# Exploring mutations in a minibinder for holo-[acyl-carrier-protein] synthase

The target is holo-[acyl-carrier-protein] synthase from Actinomycetota.

Target sequence: MRAGCDLVDIARLSAAIDRRPALLTRVFTTRELADARRDGVAEGSEVERARLAARFAAKEATRKALGELRLPFHAVEVRTAEDGAPRLYLHGEPAPLACSLSHDGGLAMAVVVGVDLGTPGTDDHRAGSEGSPPRSDPPPTDIWA

Starting binder sequence: QSMYELMVDLINDIFDDLLEGFGLPANPRKERRGQRLQRRAKRRARRRARRFLREHPPRPGESDQERLRRFHRDIYDLEADFMERLTKIKDQ

Structure prediction before any mutation:
Amino acid sequence: MRAGCDLVDIARLSAAIDRRPALLTRVFTTRELADARRDGVAEGSEVERARLAARFAAKEATRKALGELRLPFHAVEVRTAEDGAPRLYLHGEPAPLACSLSHDGGLAMAVVVGVDLGTPGTDDHRAGSEGSPPRSDPPPTDIWA
Amino acid sequence: QSMYELMVDLINDIFDDLLEGFGLPANPRKERRGQRLQRRAKRRARRRARRFLREHPPRPGESDQERLRRFHRDIYDLEADFMERLTKIKDQ
Repeated sequence: MRAGCDLVDIARLSAAIDRRPALLTRVFTTRELADARRDGVAEGSEVERARLAARFAAKEATRKALGELRLPFHAVEVRTAEDGAPRLYLHGEPAPLACSLSHDGGLAMAVVVGVDLGTPGTDDHRAGSEGSPPRSDPPPTDIWA
Repeated sequence: QSMYELMVDLINDIFDDLLEGFGLPANPRKERRGQRLQRRAKRRARRRARRFLREHPPRPGESDQERLRRFHRDIYDLEADFMERLTKIKDQ
């Protein structure tokens, strides 16, 4: 499957984090936790929790898009590009996936779709293109070994 | 507190956190299925803990926390299986 989506109830996830703070580090990478608090956003705030819920949804959507439901939470990392766009990383390398995040009505949503790395003849994949999809094989993780 | 007890505490924390954070829909059938899966995952992890203690003695100078981290890595497949099954319940 090359597309996946997921919905997360922000208040439910926020309450789960309040009851079980270890959930933060169990699910999210250090970078994602810092990213959720960027621009002066306070820990525990509605904005932080919405950002975290969107990233949870992105991790789930990615697992479904790849058909790899055994993928660890930390193997999928959402990073924020300079233009504010979400970028997906697998095992520390840019993933050949596009991601869109949104939230409204107390729900966070992520949609993930495969990106065609083999776009014919339109680029020399590295030359001057910031939007080029990654082509590298992800490194294996110890979890998959 | 024994190493086994520390491992059981870790097991409970992991699978309680994962079930709570995942958040199955408010559906009694799905909630019961998730709880059954959690109990099974904890049982498998406790069996793994007993095997780990038998087969992986402490290394020279290894702290309890270092040994717990090794055990945690040993049960990553059980965490993965649990999350896969929860996702299938959520998506039907």

All structures here are computer models, and all effects on binding are predicted from them, not measured.

## Design 1: Glutamine in place of Thr87

With glutamine in place of Thr87, the binder is predicted to hold the target far less firmly. In the binder's third helix, Thr87 hydrogen-bonds to the target's Glu60 and Arg63 and rests against its Lys64 and Leu69. Glutamine is also polar, but yields no reliable binding arrangement, perhaps because it is too long. The starting binder remains the running best.

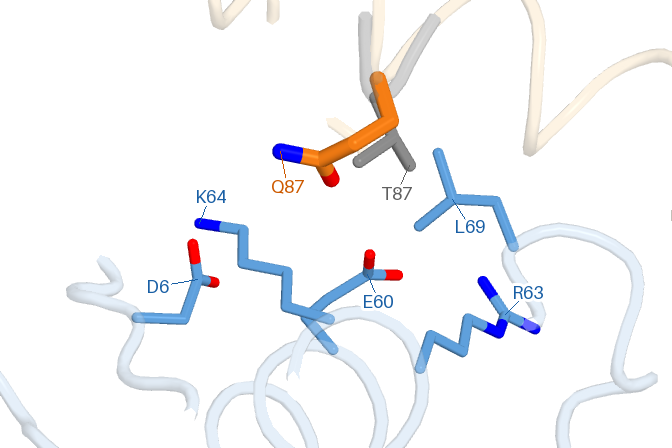
Glutamine (orange) in place of Thr87 (gray), with target Asp6, Glu60, Arg63, Lys64 and Leu69 (blue). These views use one predicted model apiece and draw its polar contacts as dashes; some don't hold up in repeat predictions, and the text doesn't count them.

## Design 2: Proline in place of Asp17

Proline in place of Asp17 worsens predicted binding. From the first helix, Asp17 forms salt bridges with target Arg20 and Arg26. Proline touches target Arg20 and Leu23, but carries no charge and tends to disrupt helices. New contacts elsewhere, including a salt bridge from binder Asp16 to target Arg20, apparently cannot compensate.

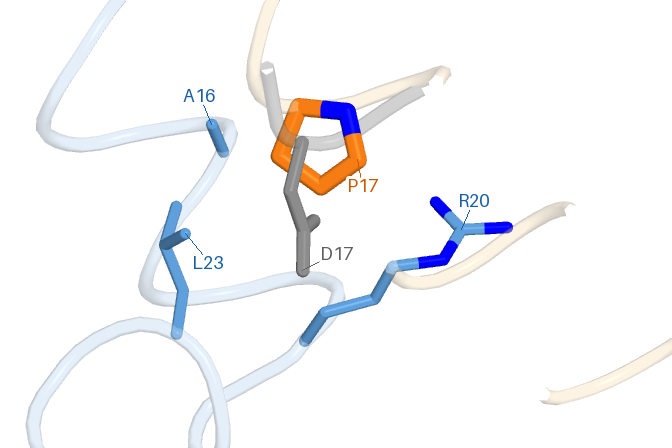
Proline in place of Asp17, with target Ala16, Arg20 and Leu23 and the old binder overlaid on the new pose.

## Design 3: Glutamate in place of Leu18

Compared with the running best, the binder carrying glutamate in place of Leu18 shows a large loss of predicted affinity. This first-helix leucine lies against target Arg26 and Phe73, whereas glutamate only grazes that arginine. Nonpolar contact seems to matter more here than an opposite charge.

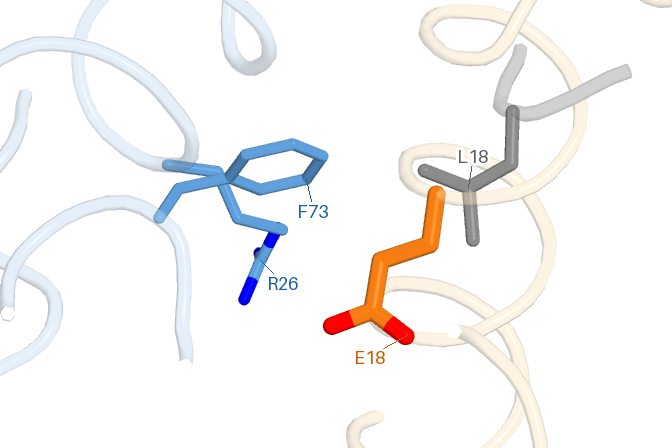
Glutamate in place of Leu18, with target Arg26 and Phe73.

## Design 4: Aspartate in place of Thr87

With aspartate in place of Thr87, the modelled binder appears to bind far less tightly. Threonine's hydrogen bonds to target Glu60 and Arg63 give way to an uncertain placement of the whole binder. That glutamate may repel aspartate, but since neutral glutamine also fares badly, threonine's particular shape and hydroxyl offer a likelier shared explanation.

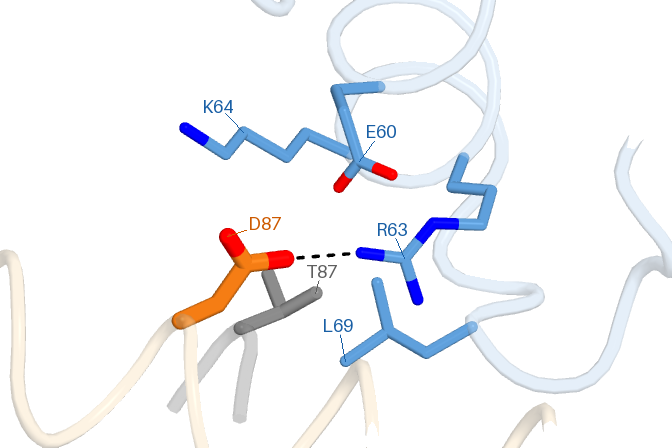
Aspartate in place of Thr87, with target Glu60, Arg63, Lys64 and Leu69.

## Design 5: Arginine in place of His72

Putting arginine in place of His72 should leave binding about the same. This third-helix histidine only brushes target Arg26. Arginine brings a like charge near that residue, but a flexible side chain at the interface's edge may tolerate it. The mutation is not kept.

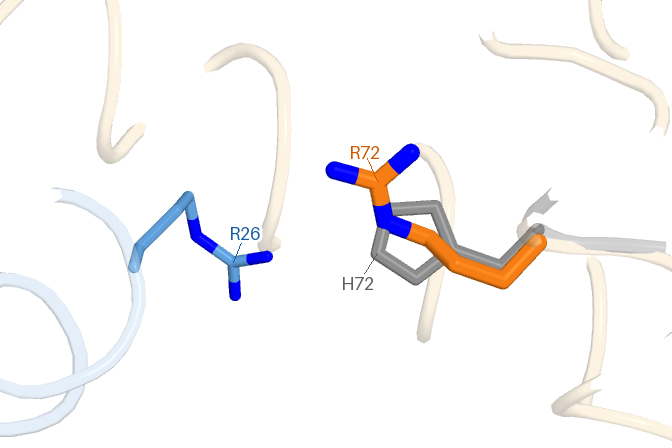
Arginine in place of His72, with target Arg26.

## Design 6: Arginine in place of Ile14

With arginine in place of Ile14, the prediction is that the binder plausibly binds far worse. In the first helix, Ile14 sits against target Arg26; the mutant cannot be placed reliably. Unlike binder position 72, this site makes close contact, so losing its nonpolar surface and adding a like charge may both be costly.

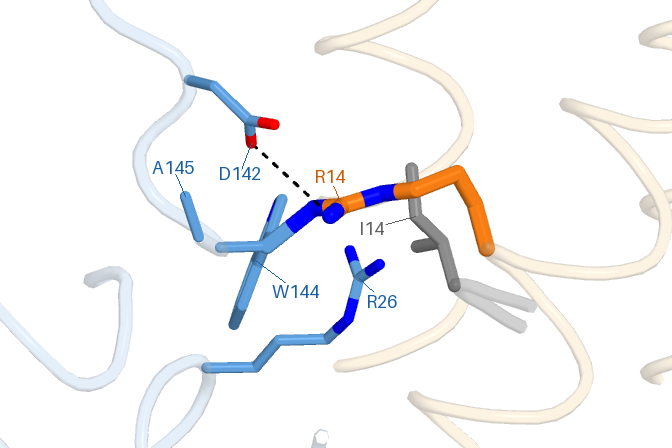
Arginine in place of Ile14, with target Arg26, Asp142, Trp144 and Ala145.

## Design 7: Lysine in place of Pro25

With lysine in place of Pro25, the binder is predicted to hold the target more firmly. This loop proline makes no lasting target contact, and lysine lies near the like-charged target Arg19, so local contacts do not explain the gain. Elsewhere, binder Glu20 meets target Leu23 and binder Lys90 gains a salt bridge to target Glu60, while binder Asp13 loses its bridge to target Arg20. A more flexible loop may let the helices settle differently. This design becomes the running best.

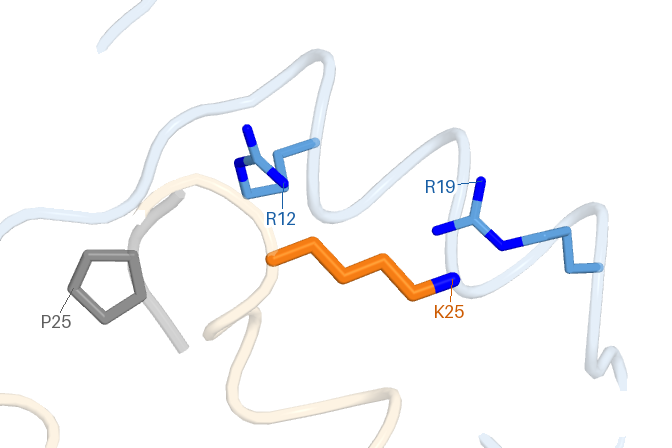
Lysine in place of Pro25, with target Arg12 and Arg19 and the old binder overlaid on the new pose.

## Design 8: Glycine in place of Ile14

Glycine in place of Ile14 greatly worsens predicted binding. Contact with target Arg26 almost vanishes, and the contacts just gained by binder Glu20 and Lys90 disappear. Glycine adds no charge, so this result and the arginine mutation together suggest that isoleucine's nonpolar bulk matters in itself.

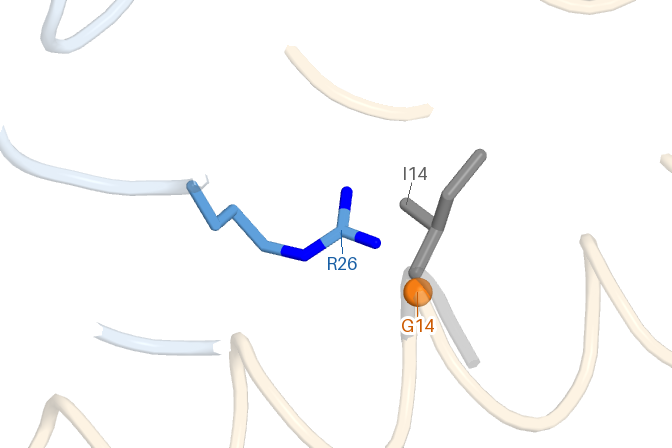
Glycine in place of Ile14, with target Arg26.

## Design 9: Methionine in place of Ala80

Compared with the running best, the binder carrying methionine in place of Ala80 shows a large loss of computed affinity. The small alanine tucks the third helix against target Arg70. With methionine, no dependable complex emerges, which suggests too little room for a long side chain.

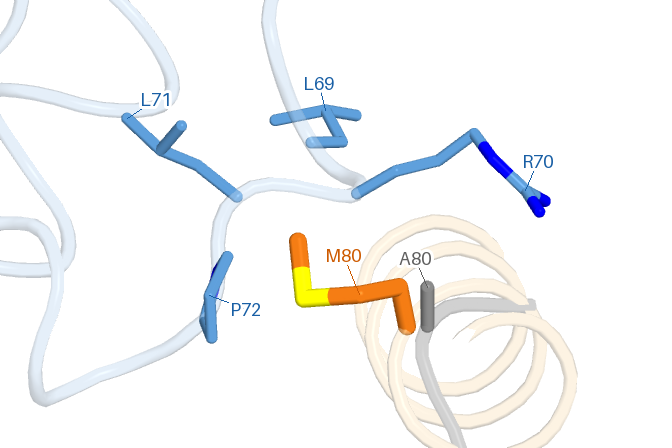
Methionine in place of Ala80, overlaid on the earlier pose, with target Leu69, Arg70, Leu71 and Pro72.

## Design 10: Leucine in place of Gly21

With leucine in place of Gly21, the modelled binder appears to bind about as tightly. This first-helix glycine skims target Leu13, Leu23 and Phe56. Leucine nestles among target Leu23, Val27, Phe56 and Phe73, and its backbone hydrogen-bonds to target Arg12. Binder Asp17 also gains contact, but binder Leu18, Glu20 and Met83 lose some, so the changes may cancel. The mutation is not kept.

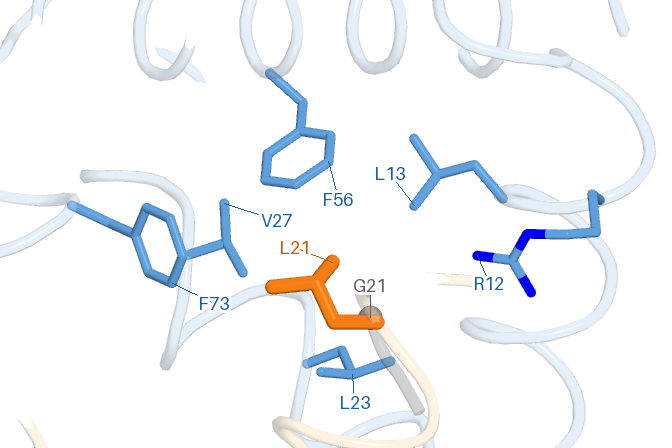
Leucine in place of Gly21, with target Arg12, Leu13, Leu23, Val27, Phe56 and Phe73.

## Design 11: Glutamine in place of Phe22

Putting glutamine in place of Phe22 is expected to make binding far weaker. This first-helix ring lies against target Glu60 and Phe73. Glutamine instead hydrogen-bonds to that glutamate, which loses its salt bridge to binder Lys90. The polar bond seems a poor trade for aromatic contact.

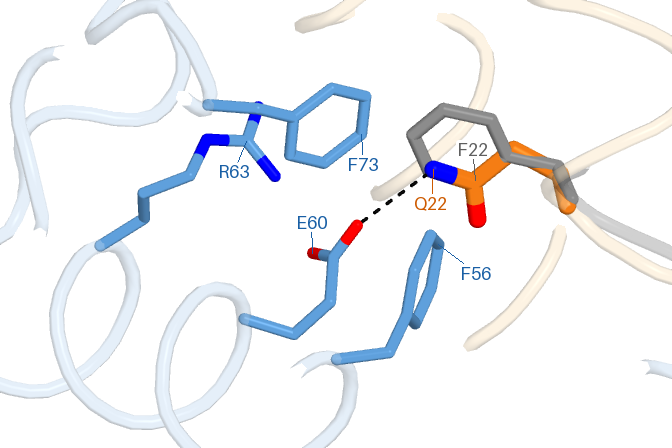
Glutamine in place of Phe22, with target Phe56, Glu60, Arg63 and Phe73.

## Design 12: Glutamate in place of Phe22

With glutamate in place of Phe22, the binder plausibly binds far worse, according to the prediction. It finds no convincing position on the target. Repulsion from target Glu60 may contribute, but the feature shared with glutamine is loss of the ring that meets target Phe73.

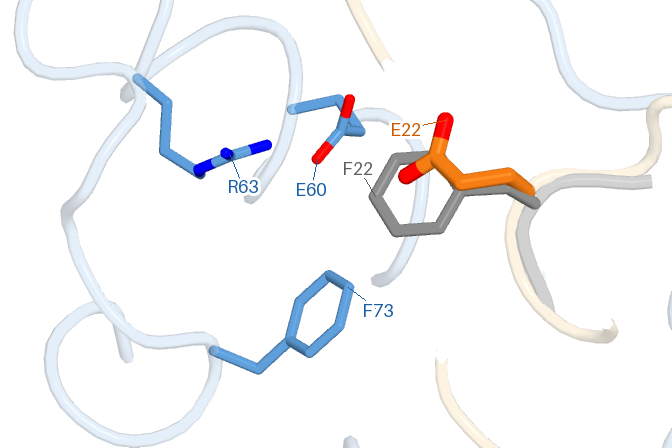
Glutamate in place of Phe22, overlaid on the earlier pose, with target Glu60, Arg63 and Phe73.

## Design 13: Glycine in place of Leu86

With glycine in place of Leu86, the binder is predicted to hold the target more firmly. Neither residue at this third-helix position consistently touches the target, so the effect is probably indirect. The backbones of binder Glu20, Met83 and Glu84 gain hydrogen bonds to target Arg12, Arg63 and the Leu69 backbone, respectively, while binder Glu20, Phe22 and Asp77 lose other contacts. Removing leucine's bulk may let the helices reseat. This design, which retains Lys25, becomes the running best.

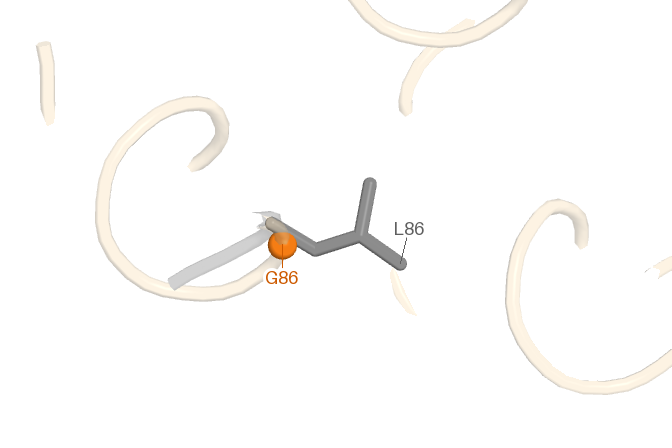
Glycine in place of Leu86, with the old binder overlaid on the new pose and no target residue near enough to draw.

## Design 14: Histidine in place of Phe22

Histidine in place of Phe22 sharply worsens predicted binding. Phenylalanine still meets target Phe73 in the running best, but histidine keeps no consistent target contact. Aromaticity alone seems insufficient when the ring is smaller and more polar.

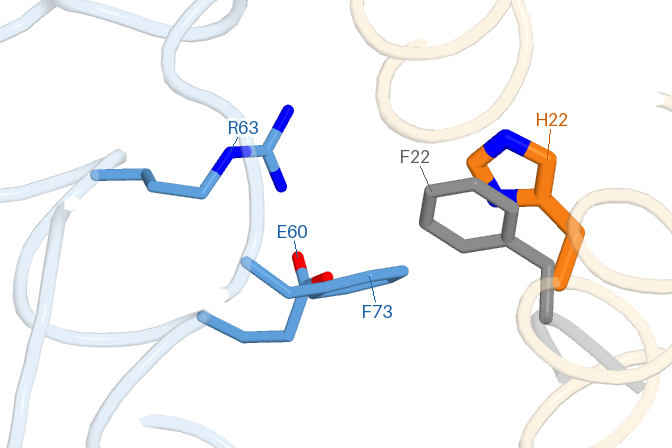
Histidine in place of Phe22, with target Glu60, Arg63 and Phe73.

## Design 15: Isoleucine in place of Asp77

Compared with the running best, the binder carrying isoleucine in place of Asp77 shows a large loss of predicted affinity. This third-helix aspartate only brushes target Arg70, yet the mutant's placement is unreliable. So light a contact does not explain the loss, though longer-range charge attraction might contribute.

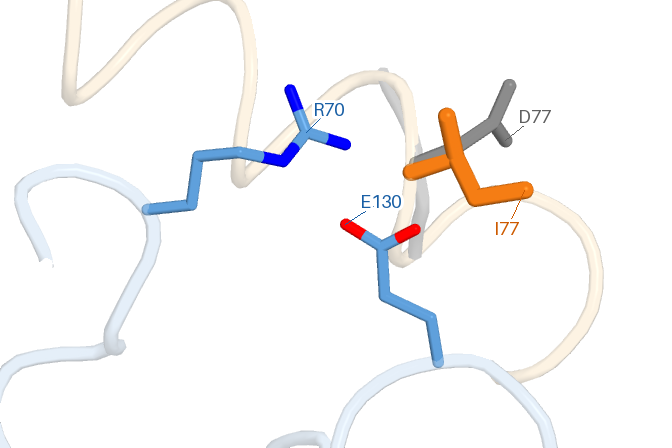
Isoleucine in place of Asp77, overlaid on the earlier pose, with target Arg70 and Glu130.

## Design 16: Glutamine in place of Glu84

With glutamine in place of Glu84, the modelled binder appears to bind far less tightly. In the third helix, Glu84 lies against target Leu69 and Arg70, making a backbone hydrogen bond with the former and a salt bridge with the latter. The mutant docks differently, with glutamine hydrogen-bonding to target Asp6. Because the side chains are similar in size, the lost charge is the likely cause.

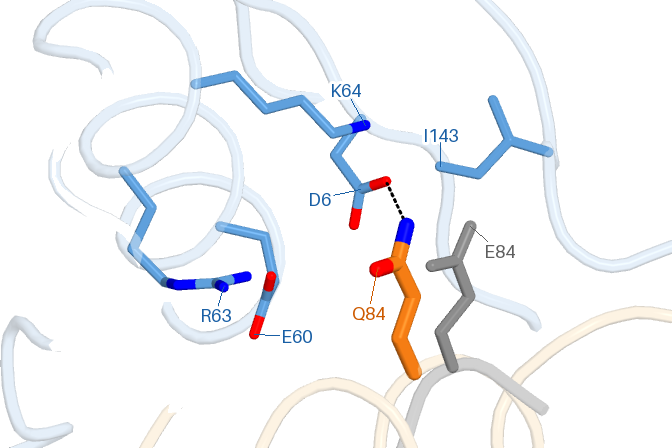
Glutamine in place of Glu84, with target Asp6, Glu60, Arg63, Lys64 and Ile143 and the old binder overlaid on the new pose.

## Design 17: Glutamine in place of Phe22, alongside Gly86

Putting glutamine in place of Phe22, now in the binder carrying Gly86, is expected to make binding far weaker. Contact with target Phe73 goes without a steady replacement, and binder Glu20 and Gly21 lose their backbone hydrogen bonds to target Arg12. The preference for phenylalanine holds in both backgrounds.

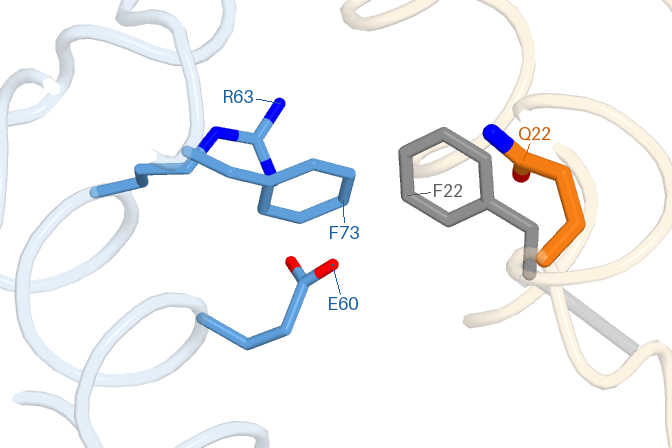
Glutamine in place of Phe22, with target Glu60, Arg63 and Phe73.

## Design 18: Isoleucine in place of Arg73

With isoleucine in place of Arg73, the prediction is that the binder plausibly binds far worse. This third-helix arginine has no persistent target contact, yet the mutant cannot be positioned with confidence. The contacts leave this result unexplained.

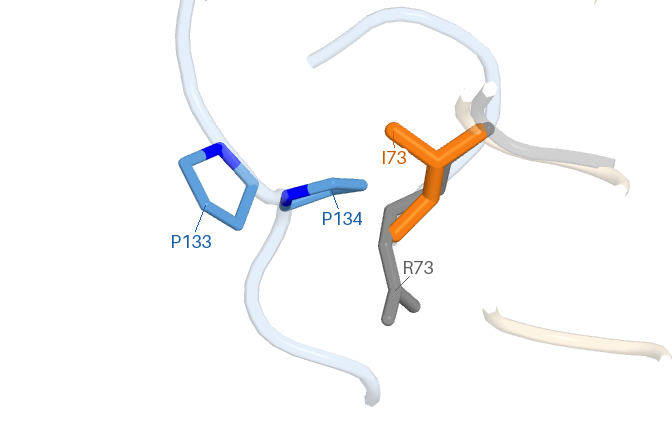
Isoleucine in place of Arg73, overlaid on the earlier pose, with target Pro133 and Pro134.

## The overall best: Lysine in place of Pro25 and glycine in place of Leu86

Design 13 is the overall best, and is predicted to bind far better than the starting binder.

Final binder sequence: QSMYELMVDLINDIFDDLLEGFGLKANPRKERRGQRLQRRAKRRARRRARRFLREHPPRPGESDQERLRRFHRDIYDLEADFMERGTKIKDQ

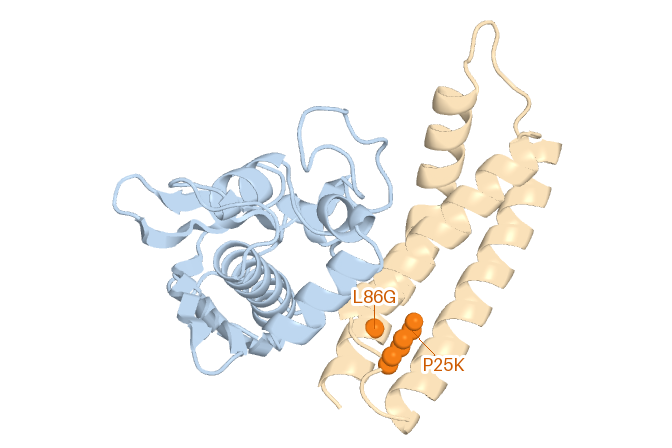
The final complex, with the target pale blue, the binder pale orange and the mutated positions as orange spheres.

## What this target wants from a binder

On the binder's first helix, the predictions favor acidic residues beside nonpolar ones. Asp17 pairs with target Arg20 and Arg26, and binder Glu20, though never mutated, pairs with target Arg19. Binder Ile14 supplies nonpolar bulk against target Arg26, while binder Leu18 and Phe22 cover target Phe73.

On the binder's third helix, they favor a small Ala80 and a negatively charged Glu84 against target Arg70, and threonine at binder position 87 to hydrogen-bond with target Glu60 and Arg63. They also favor keeping binder Arg73 and Asp77, despite little direct contact.

The predictions argue against polar replacements at binder positions 14, 18 and 22, glycine at 14, proline at 17, bulk at 80 and loss of charge at 84. Filling space at binder position 21 with leucine brings no net benefit. Both favored mutations, Lys25 and Gly86, occupy binder positions that had no lasting target contact, so such sites are worth exploring one at a time while the main contacts stay intact.